Biochemist: Which surface of the target does this binder cover?

Structural biologist: A mostly helical face of an ANR family transcriptional regulator from Pasteurellaceae, with nonpolar side chains bordered by polar and charged ones. The 77-residue minibinder lays its second and third helices across it. The structures are computed, and the effect of each change is deduced from how a model rates the interface, with nothing measured.

Biochemist: The target sequence is: MKTQKSTSEKVFNRYLYYATQAVEAEQNGKFNHAIKQWEVAKLSATGGNVAWCEARIAHCKYMLEHPSRWSK

The starting binder, our first template, is: SELERYIELVRRRFKNEPSVSEEDLIEAAEFMIIIVEAGKKGKESESEVERQFEQNLELLRVKLRLKAKRKLEELLN

The two are predicted to dock like this:
Amino acid sequence: MKTQKSTSEKVFNRYLYYATQAVEAEQNGKFNHAIKQWEVAKLSATGGNVAWCEARIAHCKYMLEHPSRWSK
Amino acid sequence: SELERYIELVRRRFKNEPSVSEEDLIEAAEFMIIIVEAGKKGKESESEVERQFEQNLELLRVKLRLKAKRKLEELLN
Repeated sequence: MKTQKSTSEKVFNRYLYYATQAVEAEQNGKFNHAIKQWEVAKLSATGGNVAWCEARIAHCKYMLEHPSRWSK
Repeated sequence: SELERYIELVRRRFKNEPSVSEEDLIEAAEFMIIIVEAGKKGKESESEVERQFEQNLELLRVKLRLKAKRKLEELLN
């Protein structure tokens, strides 16, 4: 059993940080900002996260072209 | 199908989250398909694929918190 409560080290997860910002931008309907954040997240992404960033960028571009599709 | 299996898996994980929509579940399931396929291509371990899935479930949790916040603001108007 592993508990992380005593760990004093903090590892900055650059992918997760920028992906989180991209998700927040999407939820606020700011799809152009979300694209920028996904692009930055992609620079730090590995494995399937690269493909996911690309899928989200495509989604955000679609939403910019179809603003009536956004549901708050 | 495999998509439906992943949808159900995510649904169970978020069964107590009232703001989760069917589209949210589909989105998360699509992500699972993508990371499994990428993991096979890159010969990633099952544990690494699982870690990436859990990491992106954290992104869904962020989304749900923001949706819940908006619903609360709506009710207060």

What happens when the binder takes I34V and L59R together?

Structural biologist: Predicted affinity decreases sharply. In the template, binder Ile34 rests against target Ala51 and Trp52, and binder Leu59 against target Leu16, Ala19, Thr20 and Val23. The variant cannot be placed reliably. A charge in that largely nonpolar patch is a plausible cause, but the two changes aren't separated.

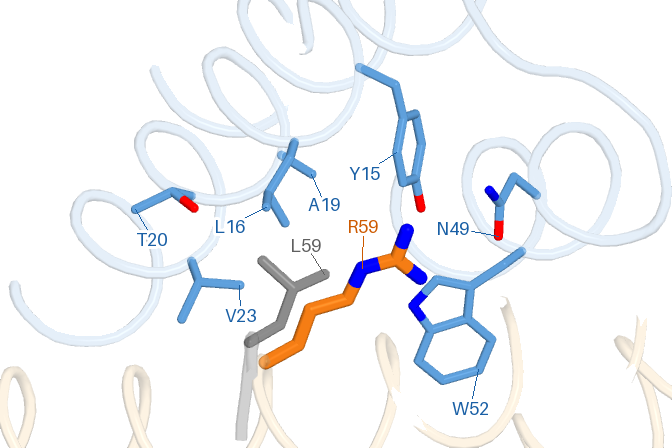
L59R laid onto the template's pose, with the old side chain gray, the new one orange and target residues, including Leu16, Ala19, Thr20 and Val23, blue. Dashes in these pictures mark polar contacts in a single prediction; only those that persist from model to model count as bonds in the text.

Biochemist: What about L66G?

Structural biologist: It is strongly disfavored by the calculation. Binder Leu66 lies against target Glu24 and Gln27, and with glycine no convincing complex emerges. Glycine removes that packing surface and may also loosen the third helix.

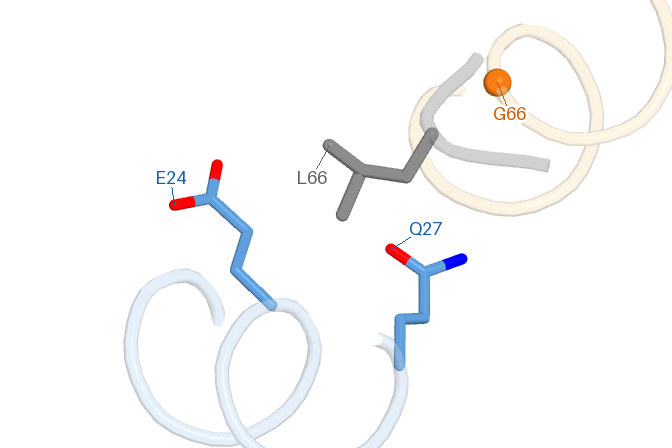
L66G beside target Glu24 and Gln27.

Biochemist: And E27Q, on the second helix?

Structural biologist: Predicted affinity is essentially unchanged, so the template stays. Glutamine keeps the contact with target Trp52 but loses the salt bridge to target Arg56. It also removes a like-charge encounter with target Glu26, so loss and relief may cancel.

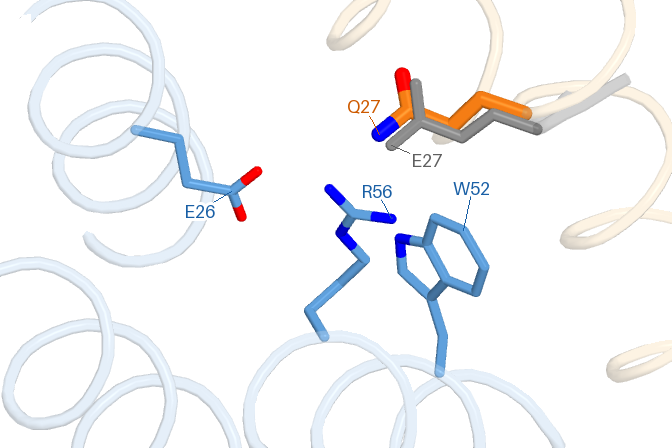
E27Q with target Glu26, Trp52 and Arg56.

Biochemist: How does K63P fare?

Structural biologist: That variant is far less likely to bind, by the model. Binder Lys63 leans on target Gln27, whereas the variant has no dependable placement. Proline lacks a backbone amide hydrogen and probably distorts the third helix.

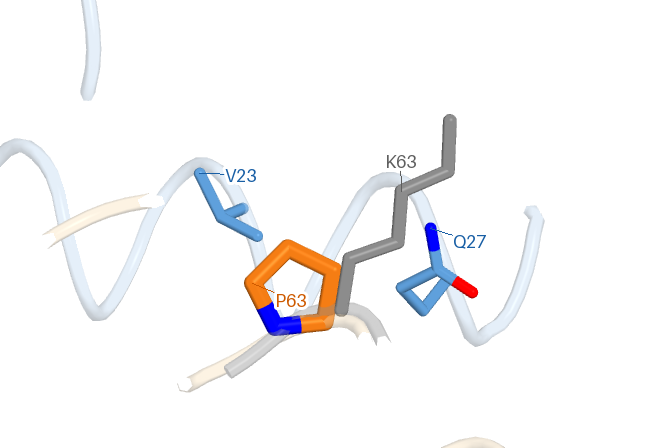
K63P near target Val23 and Gln27.

Biochemist: Further along that helix, what does R70N do?

Structural biologist: It leaves predicted binding about the same and isn't kept. Binder Arg70 hydrogen-bonds to the backbone of target Gln27, while the shorter asparagine finds no consistent partner. That bond seems dispensable here.

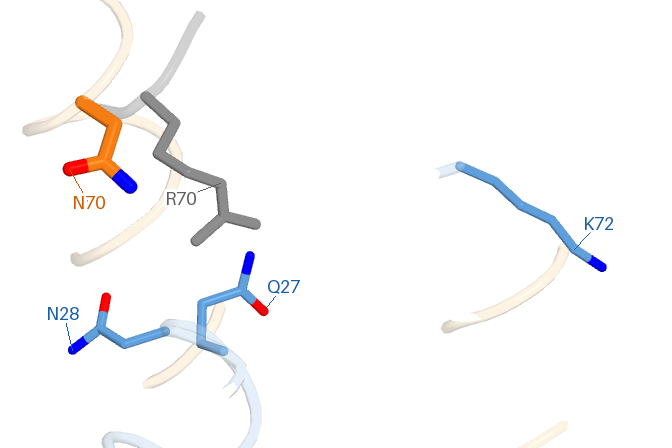
R70N with target Gln27, Asn28 and Lys72.

Biochemist: And Q55D?

Structural biologist: It is predicted to improve binding, and this variant becomes the template. On the binder's third helix, Gln55 hydrogen-bonds to target Asn49. Aspartate keeps that bond, adds one to target Asn13 and sits against target Tyr15. Its short carboxylate seems well placed to accept hydrogen bonds from those amides.

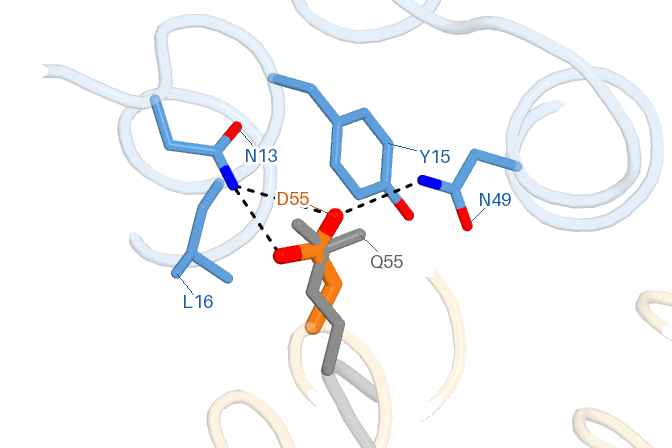
Q55D among target Asn13, Tyr15, Leu16 and Asn49.

Biochemist: What does L66G do on this template?

Structural biologist: Predicted affinity again decreases steeply. Glycine gives up leucine's contacts with target Glu24 and Gln27 and makes no lasting ones. Binder Val62 now reaches target Val23, apparently without compensating.

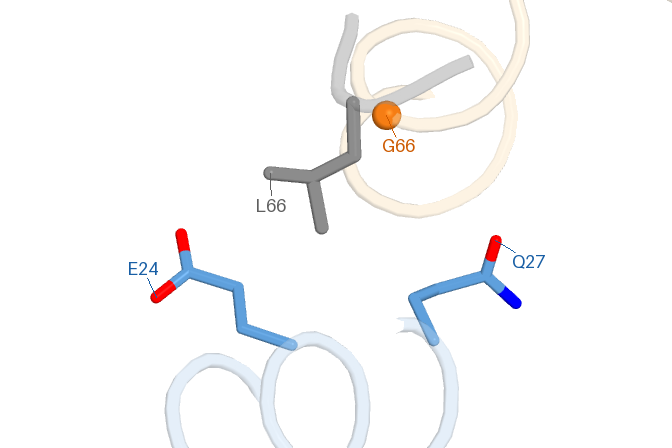
L66G in the Asp55 binder, beside target Glu24 and Gln27.

Biochemist: What about G42E?

Structural biologist: The calculation disfavors it. Binder Gly42, on the second helix, has no regular contact with the target, and glutamate only grazes target Gly47. The contacts don't explain the decline.

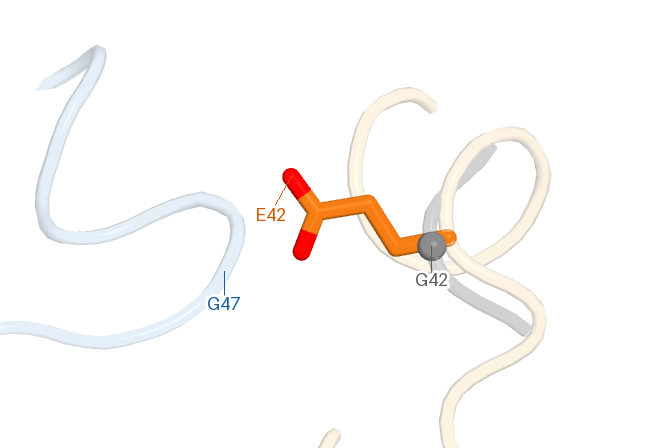
G42E near target Gly47.

Biochemist: And F31W?

Structural biologist: It is predicted to impair binding. Like phenylalanine, tryptophan meets target Trp52, and it adds a hydrogen bond to target Asn49. However, binder Ile34 loses touch with target Trp52, so the larger ring may disturb neighboring packing.

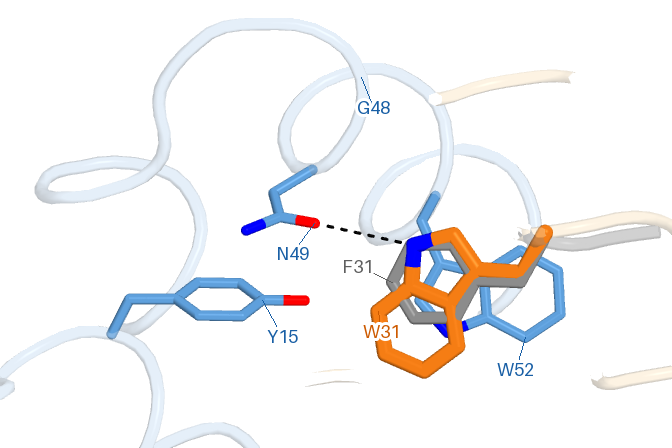
F31W with target Tyr15, Gly48, Asn49 and Trp52.

Biochemist: How about F31L with R51Y?

Structural biologist: Predicted affinity decreases. Leucine still touches target Trp52, and neither residue at binder position 51 engages the target consistently. An aromatic ring may suit target Trp52 better, but either change could be responsible.

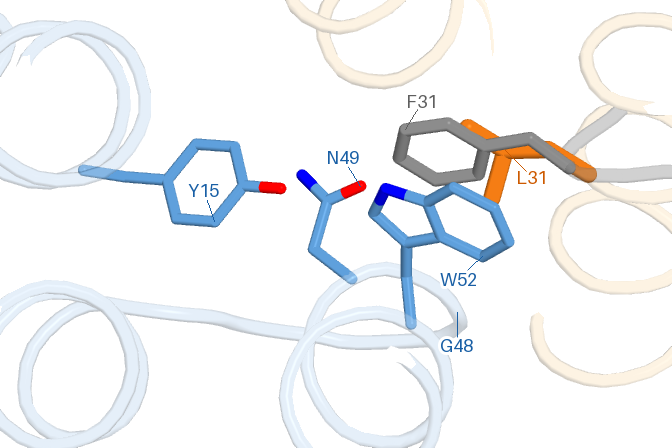
F31L with target Tyr15, Gly48, Asn49 and Trp52.

Biochemist: What does E27R do?

Structural biologist: By the model, it makes the design less likely to bind. Contact with target Trp52 persists, but the salt bridge to target Arg56 becomes a meeting of positive charges. Since neutral glutamine is tolerated in the starting binder, repulsion or bulk is a likelier cause than the missing bridge alone.

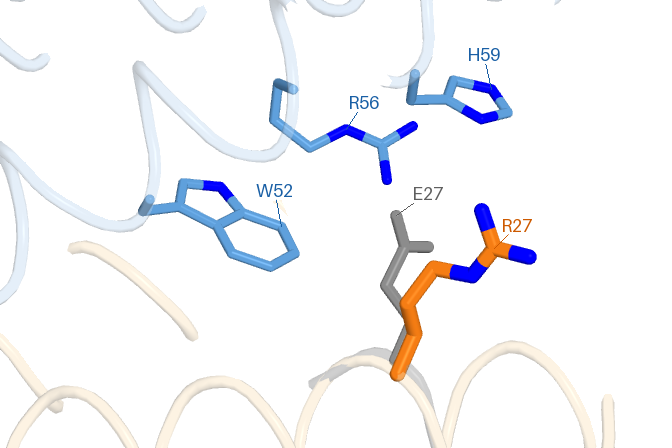
E27R near target Trp52, Arg56 and His59.

Biochemist: And K63D?

Structural biologist: It is predicted to impair binding severely. The template's lysine lies along target Gln27, but the variant yields no trustworthy complex. Aspartate, like proline, has less reach and suits a helix poorly, which could account for both results.

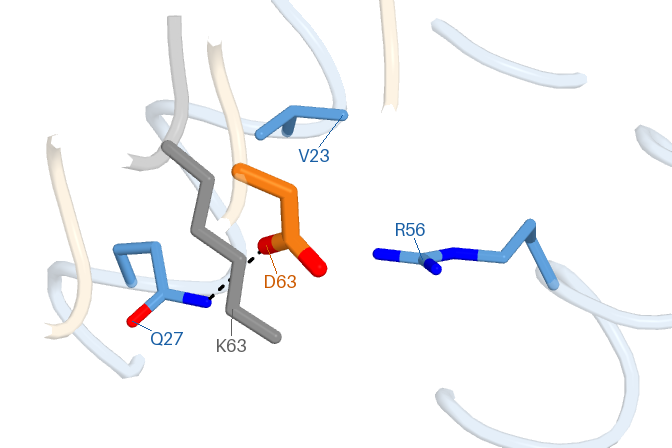
K63D with target Val23, Gln27 and Arg56.

Biochemist: What about E44L together with D55Y?

Structural biologist: The pair is heavily disfavored by the calculation. In the template, binder loop residue Glu44 hydrogen-bonds to the backbone of target Gly47, and binder Asp55 to target Asn13 and Asn49. The variant's position on the target is uncertain. Both carboxylates go at once, so this variant cannot say which matters.

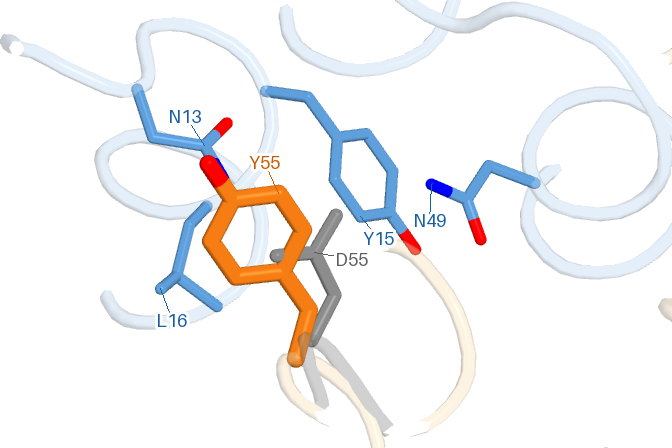
D55Y laid onto the template's pose, with target Asn13, Tyr15, Leu16 and Asn49.

Biochemist: And I34T with G39A?

Structural biologist: Predicted affinity increases, and both changes enter the template. Binder Ile34 touches target Gly48 and Trp52, while threonine touches target Gly48 and Ala51. Binder position 39 has no persistent target contact before or after, though alanine may steady the second helix. Neither change can be credited alone.

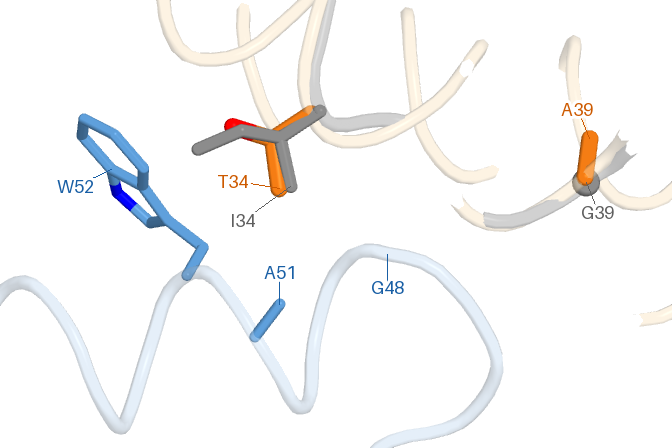
I34T and G39A with target Gly48, Ala51 and Trp52.

Biochemist: On the same helix, how does A38I fare?

Structural biologist: It is favored by the calculation and joins the template. Alanine reaches target Gly47, while isoleucine spans target Gly47 and Gly48. Glycines leave their backbone accessible, and a larger nonpolar side chain probably covers it better. Binder Phe31 also gains contact with target Gly48, although binder Glu44 loses its bond to target Gly47.

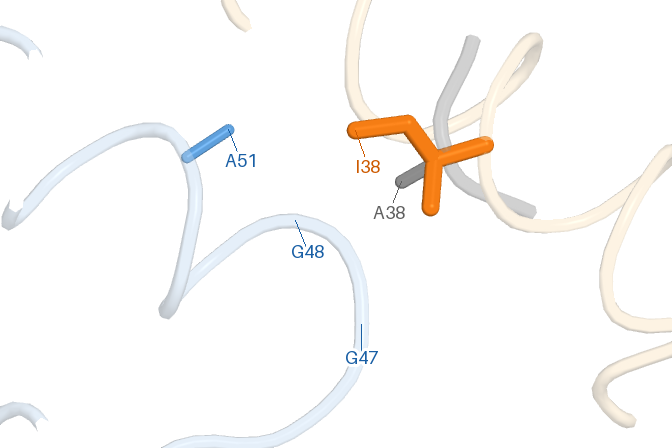
A38I beside target Gly47, Gly48 and Ala51.

Biochemist: What about E58K?

Structural biologist: Predicted affinity decreases greatly. Either side chain at this third-helix position rests on target Leu16, but binder Asp55 loses its hydrogen bond to target Asn49. Lysine, a helical turn away, might draw the aspartate aside.

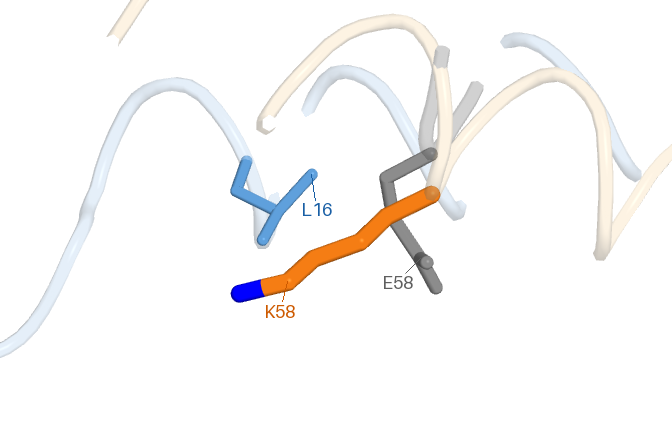
E58K beside target Leu16.

Biochemist: And L59V?

Structural biologist: The model makes this variant much less likely to bind. Leucine fills the patch formed by target Leu16, Ala19, Thr20 and Val23, and with valine the binder has no well-defined seat. Valine is nonpolar too, so reach and shape probably matter, as may its weaker helix preference.

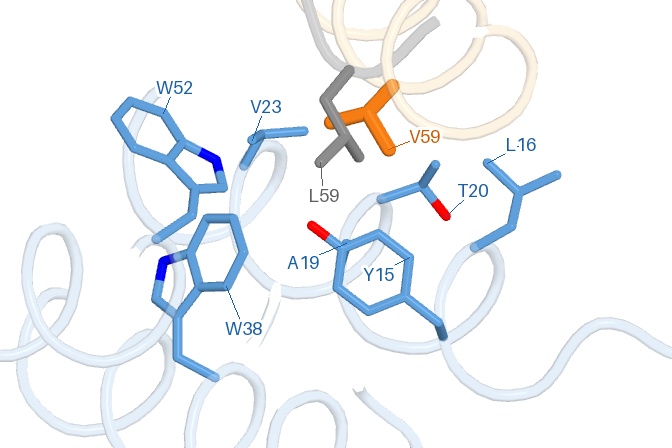
L59V among target residues including Leu16, Ala19, Thr20 and Val23.

Biochemist: What does D55Y do by itself?

Structural biologist: It is predicted to impair binding drastically. Aspartate links target Asn13 and Asn49 beside target Tyr15, while tyrosine gives no credible arrangement. The bulky ring probably cannot fit that polar site, and this change could suffice to explain the result with E44L.

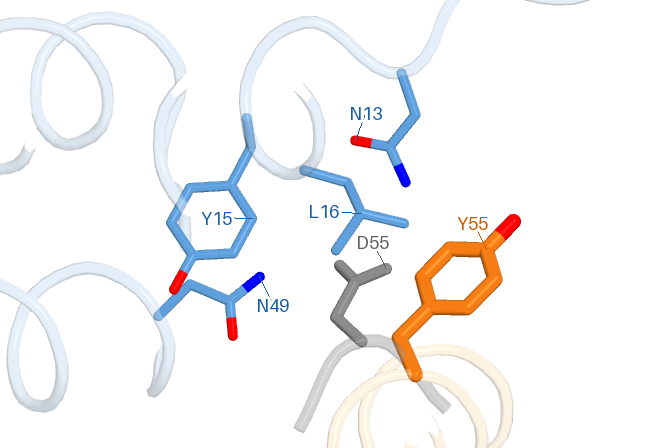
D55Y alone, laid onto the template's pose, with target Asn13, Tyr15, Leu16 and Asn49.

Biochemist: Which design is best overall?

Structural biologist: The one carrying Q55D, I34T, G39A and A38I. Its predicted binding is far better than the starting binder's, and its interface is modelled with confidence.

Its sequence is: SELERYIELVRRRFKNEPSVSEEDLIEAAEFMITIVEIAKKGKESESEVERQFEDNLELLRVKLRLKAKRKLEELLN

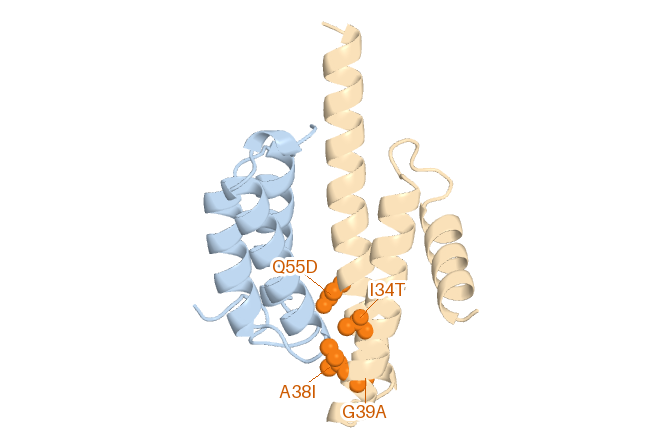
The whole final complex, target pale blue and binder pale orange, with the side chains changed by I34T, A38I, G39A and Q55D as orange spheres.

Biochemist: So what does this target want from a binder?

Structural biologist: On the binder's third helix, the predictions favor leucine at 59 for the patch around target Ala19 and Val23, and a short hydrogen-bond acceptor, aspartate, at 55 for target Asn13 and Asn49. They also favor helix-friendly side chains with enough reach: binder Glu58 against target Leu16, and binder Lys63 and Leu66 around target Gln27.

On the second helix, they favor phenylalanine at 31 against target Trp52, isoleucine at 38 over target Gly47 and Gly48, and glutamate or glutamine at 27 near target Arg56. Binder Thr34 and Ala39 are favored as a pair, while position 70, on the third helix, tolerates asparagine.

The predictions argue against positive charge at binder positions 27 and 58, glutamate at 42, tryptophan at 31, tyrosine at 55, valine or probably arginine at 59, and poor helix formers at 63 and 66.